# Minibinder mutations against a CdvA-like coiled-coil protein

The target was a CdvA-like coiled-coil domain-containing protein from the archaeal phylum Thermoproteota. Its site comprised two helices and their connecting loop, with a methionine-rich hydrophobic surface bordered by charged side chains.

Target sequence: MSISIESIAPVIGQTITDVYGRKAGVLVSIYSDIDGKVTAIEIMVNDSHYETLPSERLEHGVDGLKILPEWLVEAKKLERKLDILKKRFKATEELYKKNQIPAHAYRELKDKFSKEVEKAKVEVKNIKDVLRRRLYELENFVIHIEKAMTHLMVNYTAGEVPENGFKISADLMRFARQTALEEKKDLEKHVSLIEKLEQELVSVTTSGAEEQSLVPPVPATASASATPLSVKVVS

Starting minibinder, 71 residues: SRRPVTDAEVDRLARRLAALVARKGREANGDSPDDPNGPSDDLFDYMVAVVFALLRRYYTDDQIRAIAAAV

Modelled complex:
């Protein structure tokens, strides 16, 4: 996804938020290539903490510039990789069943796919650890905010907190809790999606191998046959 | 054995406790408990959510029943 410097330059000096609406920092600088394509941005988180964010962390649309959490960027990359691997494996199996690739080429592709599948399984394990760690952090943060709110409520009942301050502070903590729960819900969604995609990939690679024990299918009919190659009837 | 406390029952208790907090806080600030300047519907719902979370996190069903009977 390509973002031009011209499209986000007007936001320089303004606070930008993440995709959940939490303040990420002030946009203070933009890094771009010679074509004006944004490669990174610099944000001021506070007076002593500046961060460089690569362009893959940016989402720019009708609602302006937003920051994606790092886990979401990495989860989406792996989700796409798992889906691509599944589709390529299925396509290779179908071509072999139709006698459209020779056995030596099929064997080489299958060996390559097996290696990529094993690498992807390691990546799935690693990303799930990252996602679960973030889930744990968010759960603890929610508990922390609820504890702070409980203390505020107690002090409010005791007359130690003025009404306006109570309302403002409670609203800040409500927003913090709400956005943490929204991120938690997204994390759970992406854990489930990654598990589903891995399951589908394993299923395709296992089922295809088992069906290859039969004699190659009868050559496809000459013209325009759209019938998927099938080994269901081979004698 | 006793039936488990439902989420609906915990919610009702949480609403009663949140209302108590709002009333006591308004009275402590010198306002009427029925003052139209009390917590907004959104703020009250948030207070309820926090109390609900505390009840479920730290109290057994028997303790929740005891609190409900005392309030």
């Amino acid at each position: 996804m390509s973002i031009s410097i011209e499209s986000i330059a007007p936001v320089i000096g303004q606070t930008i938020t993440d995709v959940y609406g939490r303040k990420a920092g002030v946009l203070v600088s933009i890094y771009s290539d010679i074509d004006g394509k944004v490669t990174a941005i610099e944000i001021m988180v506070n007076d002593s903490h500046y961060e460089t964010l690569p362009s893959e962390r940016l989402e720019h649309g009708v609602d302006g510039l937003k920051i994606l959490p790092e886990w979401l960027v990495e989860a989406k990359k792996l989700e796409r990789k798992l889906d691509i691997l599944k589709k390529r494996f299925k396509a290779t199996e179908e071509l072999y069943k139709k006698n459209q690739i020779p056995a030596h080429a099929y064997r080489e592709l299958k060996d390559k796919f097996s290696k990529e599948v094993e690498k992807a399984k390691v990546e799935v394990k690693n990303i799930k650890d990252v996602l679960r760690r973030r889930l744990y952090e968010l759960e603890n943060f929610v508990i922390h905010i609820e504890k702070a709110m409980t203390h505020l409520m107690v002090n409010y009942t005791a007359g130690e907190v003025p009404e306006n301050g109570f309302k403002i502070s409670a609203d800040l903590m409500r927003f913090a809790r709400q956005t943490a729960l929204e991120e938690k819900k997204d994390l759970e969604k992406h854990v489930s999606l990654i598990e589903k995609l891995e399951q589908e990939l394993v299923s395709v690679t296992t089922s295809g191998a088992e069906e290859q024990s039969l004699v190659p299918p009868v050559p496809a009919t000459a013209s325009a046959s759209a019938t998927p190659l099938s080994v269901k009837v081979v004698s | 054995s006793r039936r488990p406390v439902t989420d609906a029952e915990v919610d009702r208790l949480a609403r009663r406790l949140a209302a108590l907090v709002a009333r006591k806080g308004r009275e402590a600030n010198g306002d009427s408990p029925d003052d139209p300047n009390g917590p907004s519907d959104d703020l009250f719902d948030y207070m309820v959510a926090v109390v609900f979370a505390l009840l479920r996190r730290y109290y057994t069903d028997d303790q929740i029943r005891a609190i409900a009977a005392a309030v």

Binder helix 2 lay across the site, from target K167 and A170 to I143 and E146. Binder helix 1 and the following loop met the region around target T157, V161 and E163. All structures and outcomes here were computed predictions, with nothing measured at the bench.

Each mutant was built on and compared with the baseline, the best design up to that point. Mutations always refer to the binder.

## N37G

Binder loop residue N37 made a backbone hydrogen bond to target K167. With N37G in place, predicted binding stayed about level, and the baseline kept N37. Glycine only grazed target E163 and K167, suggesting that neither the asparagine side chain nor that bond contributed much.

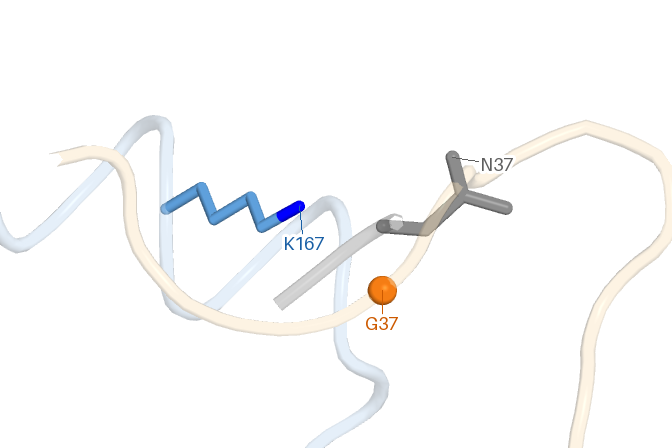
N37G beside target K167, with the old side chain in gray, the new one in orange and target residues in blue. Each close-up shows one of several predicted models, with close polar atoms joined by dashes; the description keeps to bonds found in a majority of the models.

## A53I

A53, on binder helix 2, brushed target E146. When A53I was made, predicted binding went down sharply, and the mutant was dropped. No reliable pose emerged. A bulky, β-branched side chain may not have fitted where a methyl group had.

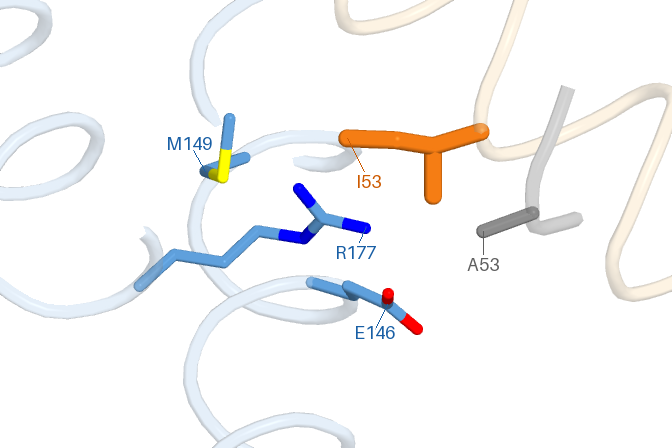
A53I with target E146, M149 and R177.

## L43F/L54P

On binder helix 2, L43 rested against target K167 and A170, and L54 against target T150. Introduced together, L43F/L54P was a major setback for predicted binding and was discarded. The binder could not be placed with confidence. Proline lacks the amide hydrogen a helix needs and was a plausible cause, but its effect was not separated from that of phenylalanine.

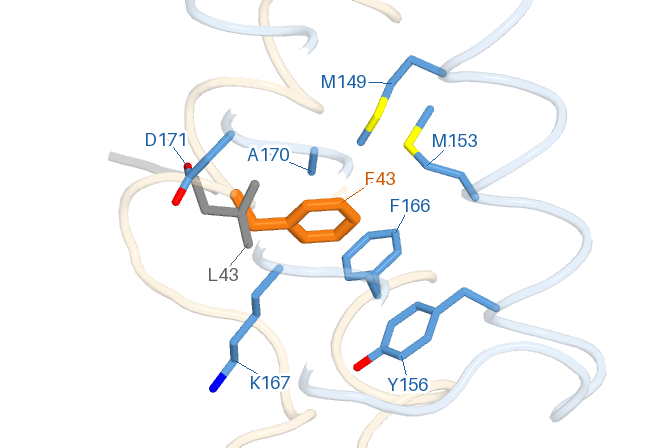
L43F, with the mutant laid onto the baseline pose, among target M149, M153, Y156, F166, K167, A170 and D171.

## Y46F

Y46, on binder helix 2, sat among target M149, M173, R174 and R177. In the model, Y46F rendered the binder much stickier toward the target, and this mutant became the baseline. F46 kept all four partners and added target A170. Methionines and the aliphatic stems of arginines make a largely nonpolar pocket, so removing the hydroxyl probably spared the cost of burying a polar group while preserving the ring's fit.

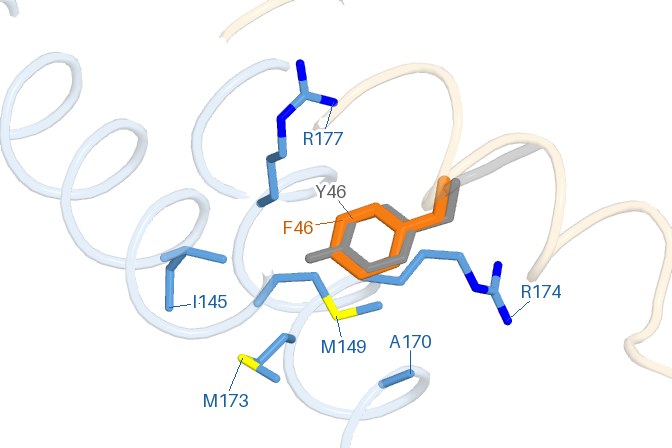
Y46F among target I145, M149, A170, M173, R174 and R177.

## D7R/G25L

On binder helix 1, D7 had no lasting target contact, and G25 lightly touched target Y156 and T157. With D7R/G25L installed, the binder was predicted to be far inferior, and the baseline stood.

R7 remained out of contact, while L25 pressed against target Y156, E163, F166 and K167. Binder V21 traded target M153 and T157 for Y156 and F166, and binder N29 lost its hydrogen bond to target V161. Leucine seemed to have displaced the helix, although a contribution from D7R could not be excluded.

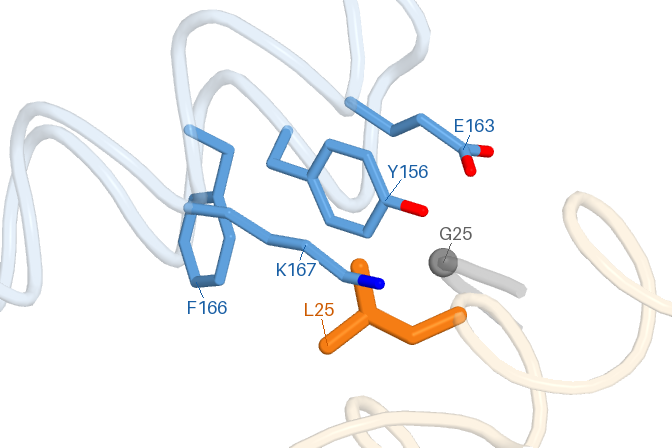
G25L, with the old binder laid onto the new pose, beside target Y156, E163, F166 and K167.

## K24Y/M47G

K24 on binder helix 1 leaned on target T157, and M47 on helix 2 covered target M153 and F166. With K24Y/M47G in place, predicted binding fell steeply, and neither mutation was kept. The pose became uncertain. Glycine probably left a hydrophobic gap and loosened helix 2, though the tyrosine may have shared the blame.

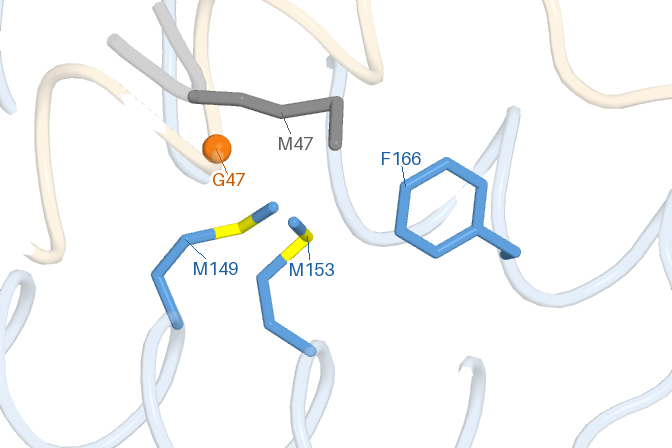
M47G with target M149, M153 and F166.

## N29D

In the baseline, N29 on binder helix 1 hydrogen-bonded to the backbone of target V161 and E163. Making N29D sent predicted binding far down, so asparagine stayed. There was no dependable pose to inspect. Aspartate has a similar shape, but its side chain cannot donate a hydrogen bond to a backbone carbonyl, and its charge may have been repelled by target E163.

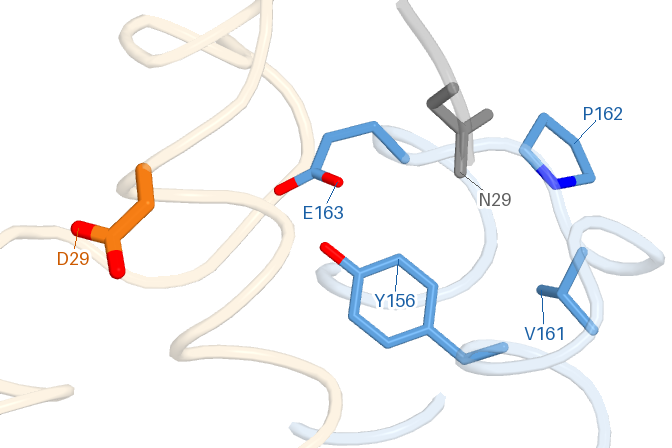
N29D, with the mutant laid onto the baseline pose, near target Y156, V161, P162 and E163.

## G25S

Binder G25 lay just within reach of target Y156 and T157. Introduced alone, G25S was a severe setback for modelled binding and was rejected. No convincing complex formed. Together with the leucine mutant, this suggested that helix 1 approached the target too closely here to accept even a small side chain.

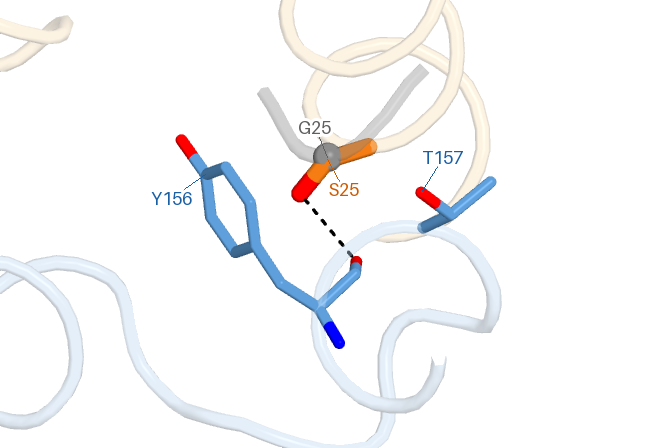
G25S next to target Y156 and T157.

## F46A

Binder F46 occupied the pocket of target M149, A170, M173, R174 and R177. In the prediction, F46A left the binder far less sticky, and the baseline retained F46. Alanine reached only target R174, and binder R57 also lost its packing against target I143. Emptying the pocket was the likely cause.

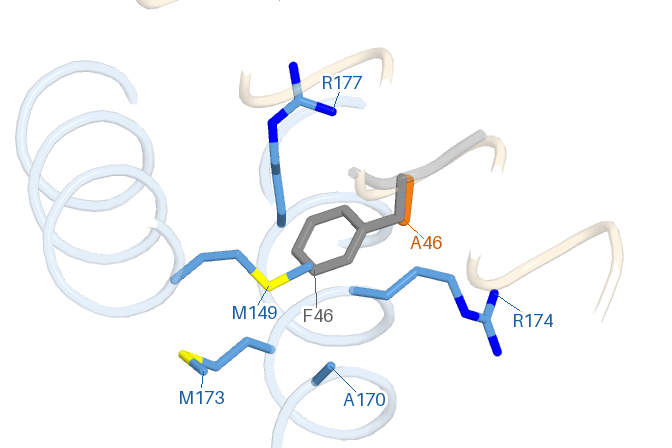
F46A among target M149, A170, M173, R174 and R177.

## A53L

Binder A53 made only glancing contact with target E146. With A53L installed, the design proved a far inferior binder in the model and was set aside. Its placement was unresolved. Leucine suits helices better than isoleucine yet also fared badly, which pointed to bulk rather than β-branching as the problem.

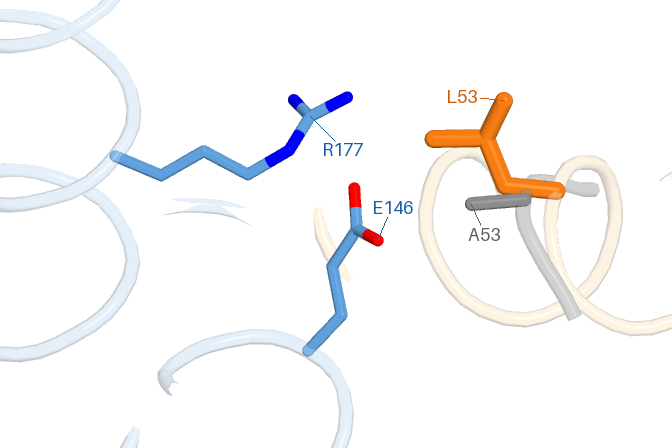
A53L beside target E146 and R177.

## D31I

Binder loop residue D31 held its negative charge close to target E163. With D31I in place, predicted binding rose, and the mutation joined Y46F in the baseline. I31 packed against target E163, as did binder N29, and binder D42 gained contact with target R174. The mutation probably relieved repulsion while offering a nonpolar surface to the glutamate's methylene groups.

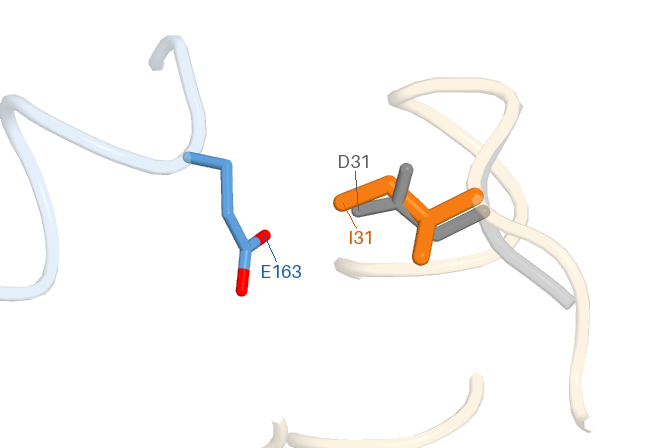
D31I next to target E163.

## F46L

The ring of binder F46 still touched target M149, A170, M173, R174 and R177. When F46L was made, computed binding went down a long way, and the baseline was unchanged. Leucine held target M149, A170 and R174 but missed M173 and R177. Hydrophobicity alone was apparently insufficient without the reach and flat face of the ring.

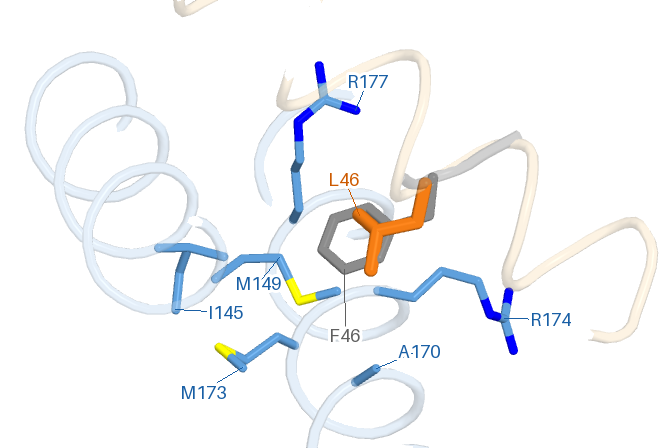
F46L among target I145, M149, A170, M173, R174 and R177.

## N29Q

Binder N29 now hydrogen-bonded to the backbone of target V161 and E163 and nestled against P162 and E163. Introduced into this baseline, N29Q was a setback for predicted binding and was not adopted. Glutamine kept the V161 bond and P162 contact but lost both interactions with target E163, which gained a salt bridge to binder R26. The extra methylene probably positioned the amide less well against the target backbone.

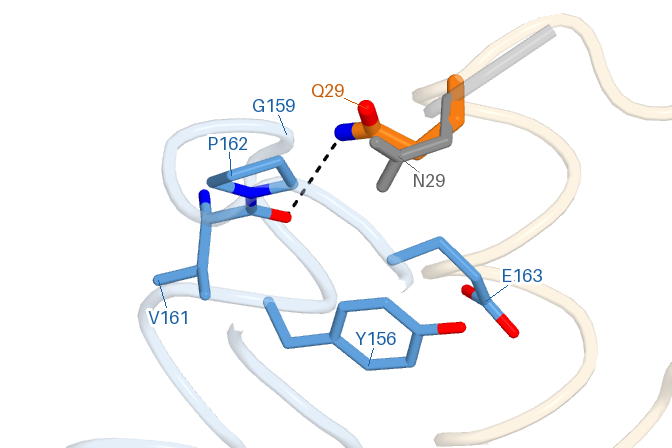
N29Q with target Y156, G159, V161, P162 and E163.

## A22V/V51I

A22 on binder helix 1 skimmed target Y156, and V51 on helix 2 scarcely reached target M153. In the model, A22V/V51I made the binder stickier, and both mutations entered the baseline.

V22 remained marginal, whereas I51 settled against target M153. Binder R26 gained packing and a salt bridge with target E163 and moved clear of target K167. Less favorably, binder D35 approached target E163, and binder N29 and D42 lost some packing. Fuller coverage of M153 was a plausible benefit, but neither mutation was tested alone.

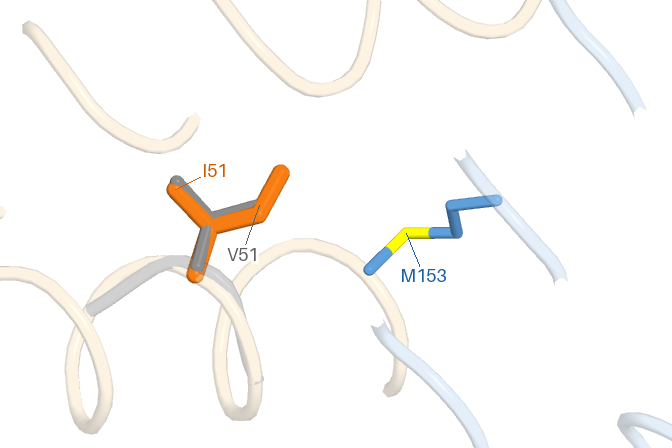
V51I beside target M153.

## L43Y/A49Y

On binder helix 2, L43 lay against target K167, A170 and D171, while A49 grazed target R177. With L43Y/A49Y installed, the binder was predicted to be much inferior, and the pair was dropped.

Y43 contacted target F166 and K167, giving up A170 and D171. Y49 hydrogen-bonded to target E146 and packed against E146 and R177. These contacts did not readily explain so large a loss, though the larger rings may have disturbed the seating of helix 2.

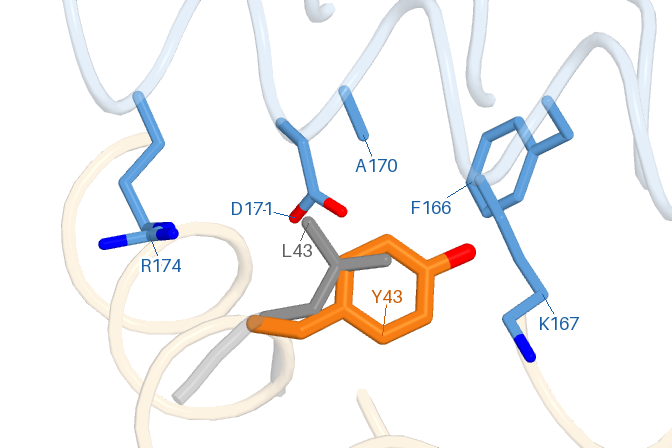
L43Y among target F166, K167, A170, D171 and R174.

## L43P/F46I

Binder L43 touched target K167, A170 and D171, and binder F46 touched target M149, M173, R174 and R177. With L43P/F46I in place, predicted binding fell heavily, and the baseline stood.

P43 lost target D171, and I46 lost target M173 and R177. Binder D45 gained a salt bridge to target R174, while binder N37 lost its bond to target K167. An underfilled pocket would be consistent with F46A and F46L, but proline may also have contributed.

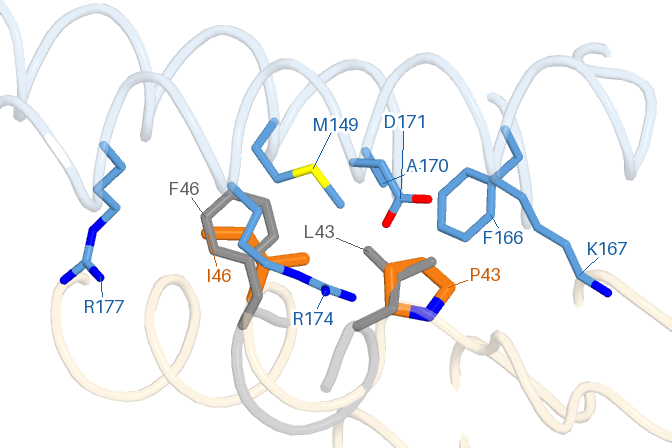
L43P/F46I with target M149, F166, K167, A170, D171, R174 and R177.

## P39A/R57E

Binder loop residue P39 brushed target E163, F166 and K167, and R57 on helix 2 formed a salt bridge with target E146. When P39A/R57E was made, predicted binding went down, and the mutant was not kept.

A39 had no persistent target contact, E57 faced target E146 with a like charge, and binder R26 lost its hold on target E163. Turning attraction into repulsion was a likely cost, although a more flexible loop could have mattered too.

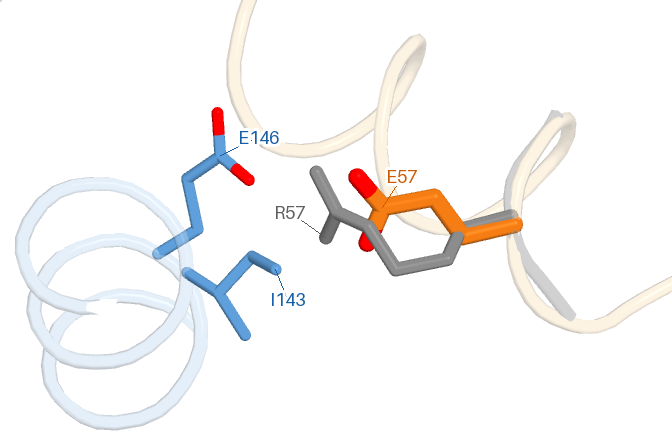
R57E near target I143 and E146.

## A22V/D31I/Y46F/V51I

The best design overall carried A22V/D31I/Y46F/V51I. Its predicted binding was far better than that of the starting design, and its interface was modelled with confidence.

Final sequence: SRRPVTDAEVDRLARRLAALVVRKGREANGISPDDPNGPSDDLFDFMVAVIFALLRRYYTDDQIRAIAAAV

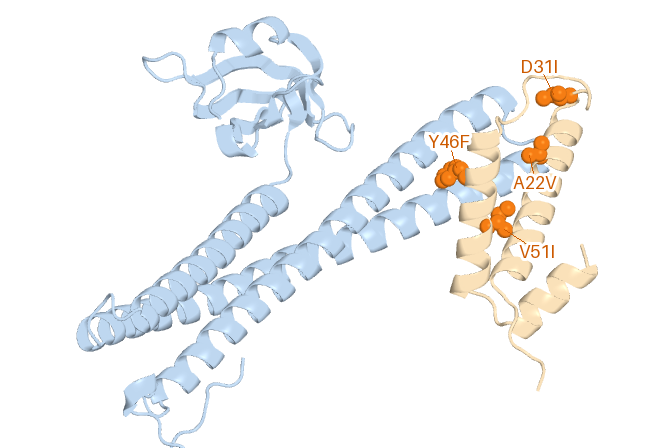
The whole final complex, with the target in pale blue, the binder in pale orange and the side chains that differ from the start as orange spheres.

## What the predictions favored

The predictions favored a closely fitted hydrophobic face on binder helix 2. Position 46 did best as phenylalanine, reaching target M149, M173, R174 and R177, while tyrosine, leucine and alanine were all much poorer. Binder M47, V50 and I51 covered target M153, flanked by binder L43 and L54, and binder R57 paired with target E146. Support for these positions was less direct, coming from paired mutations or, for V50, contacts alone.

Near the target loop, binder V21 and K24 rested on target T157. The predictions preferred glycine at binder position 25 and the short amide of asparagine at 29, bonded to the backbone of target V161. Beside target E163, they favored isoleucine over aspartate at binder position 31, with binder R26 supplying an opposite charge.

They disfavored bulk at binder position 53, added side chains at 25 and acidic residues facing target E163. Paired mutations also argued, less conclusively, against an acid facing target E146, proline or glycine in helix 2, and aromatic rings at binder positions 43 and 49.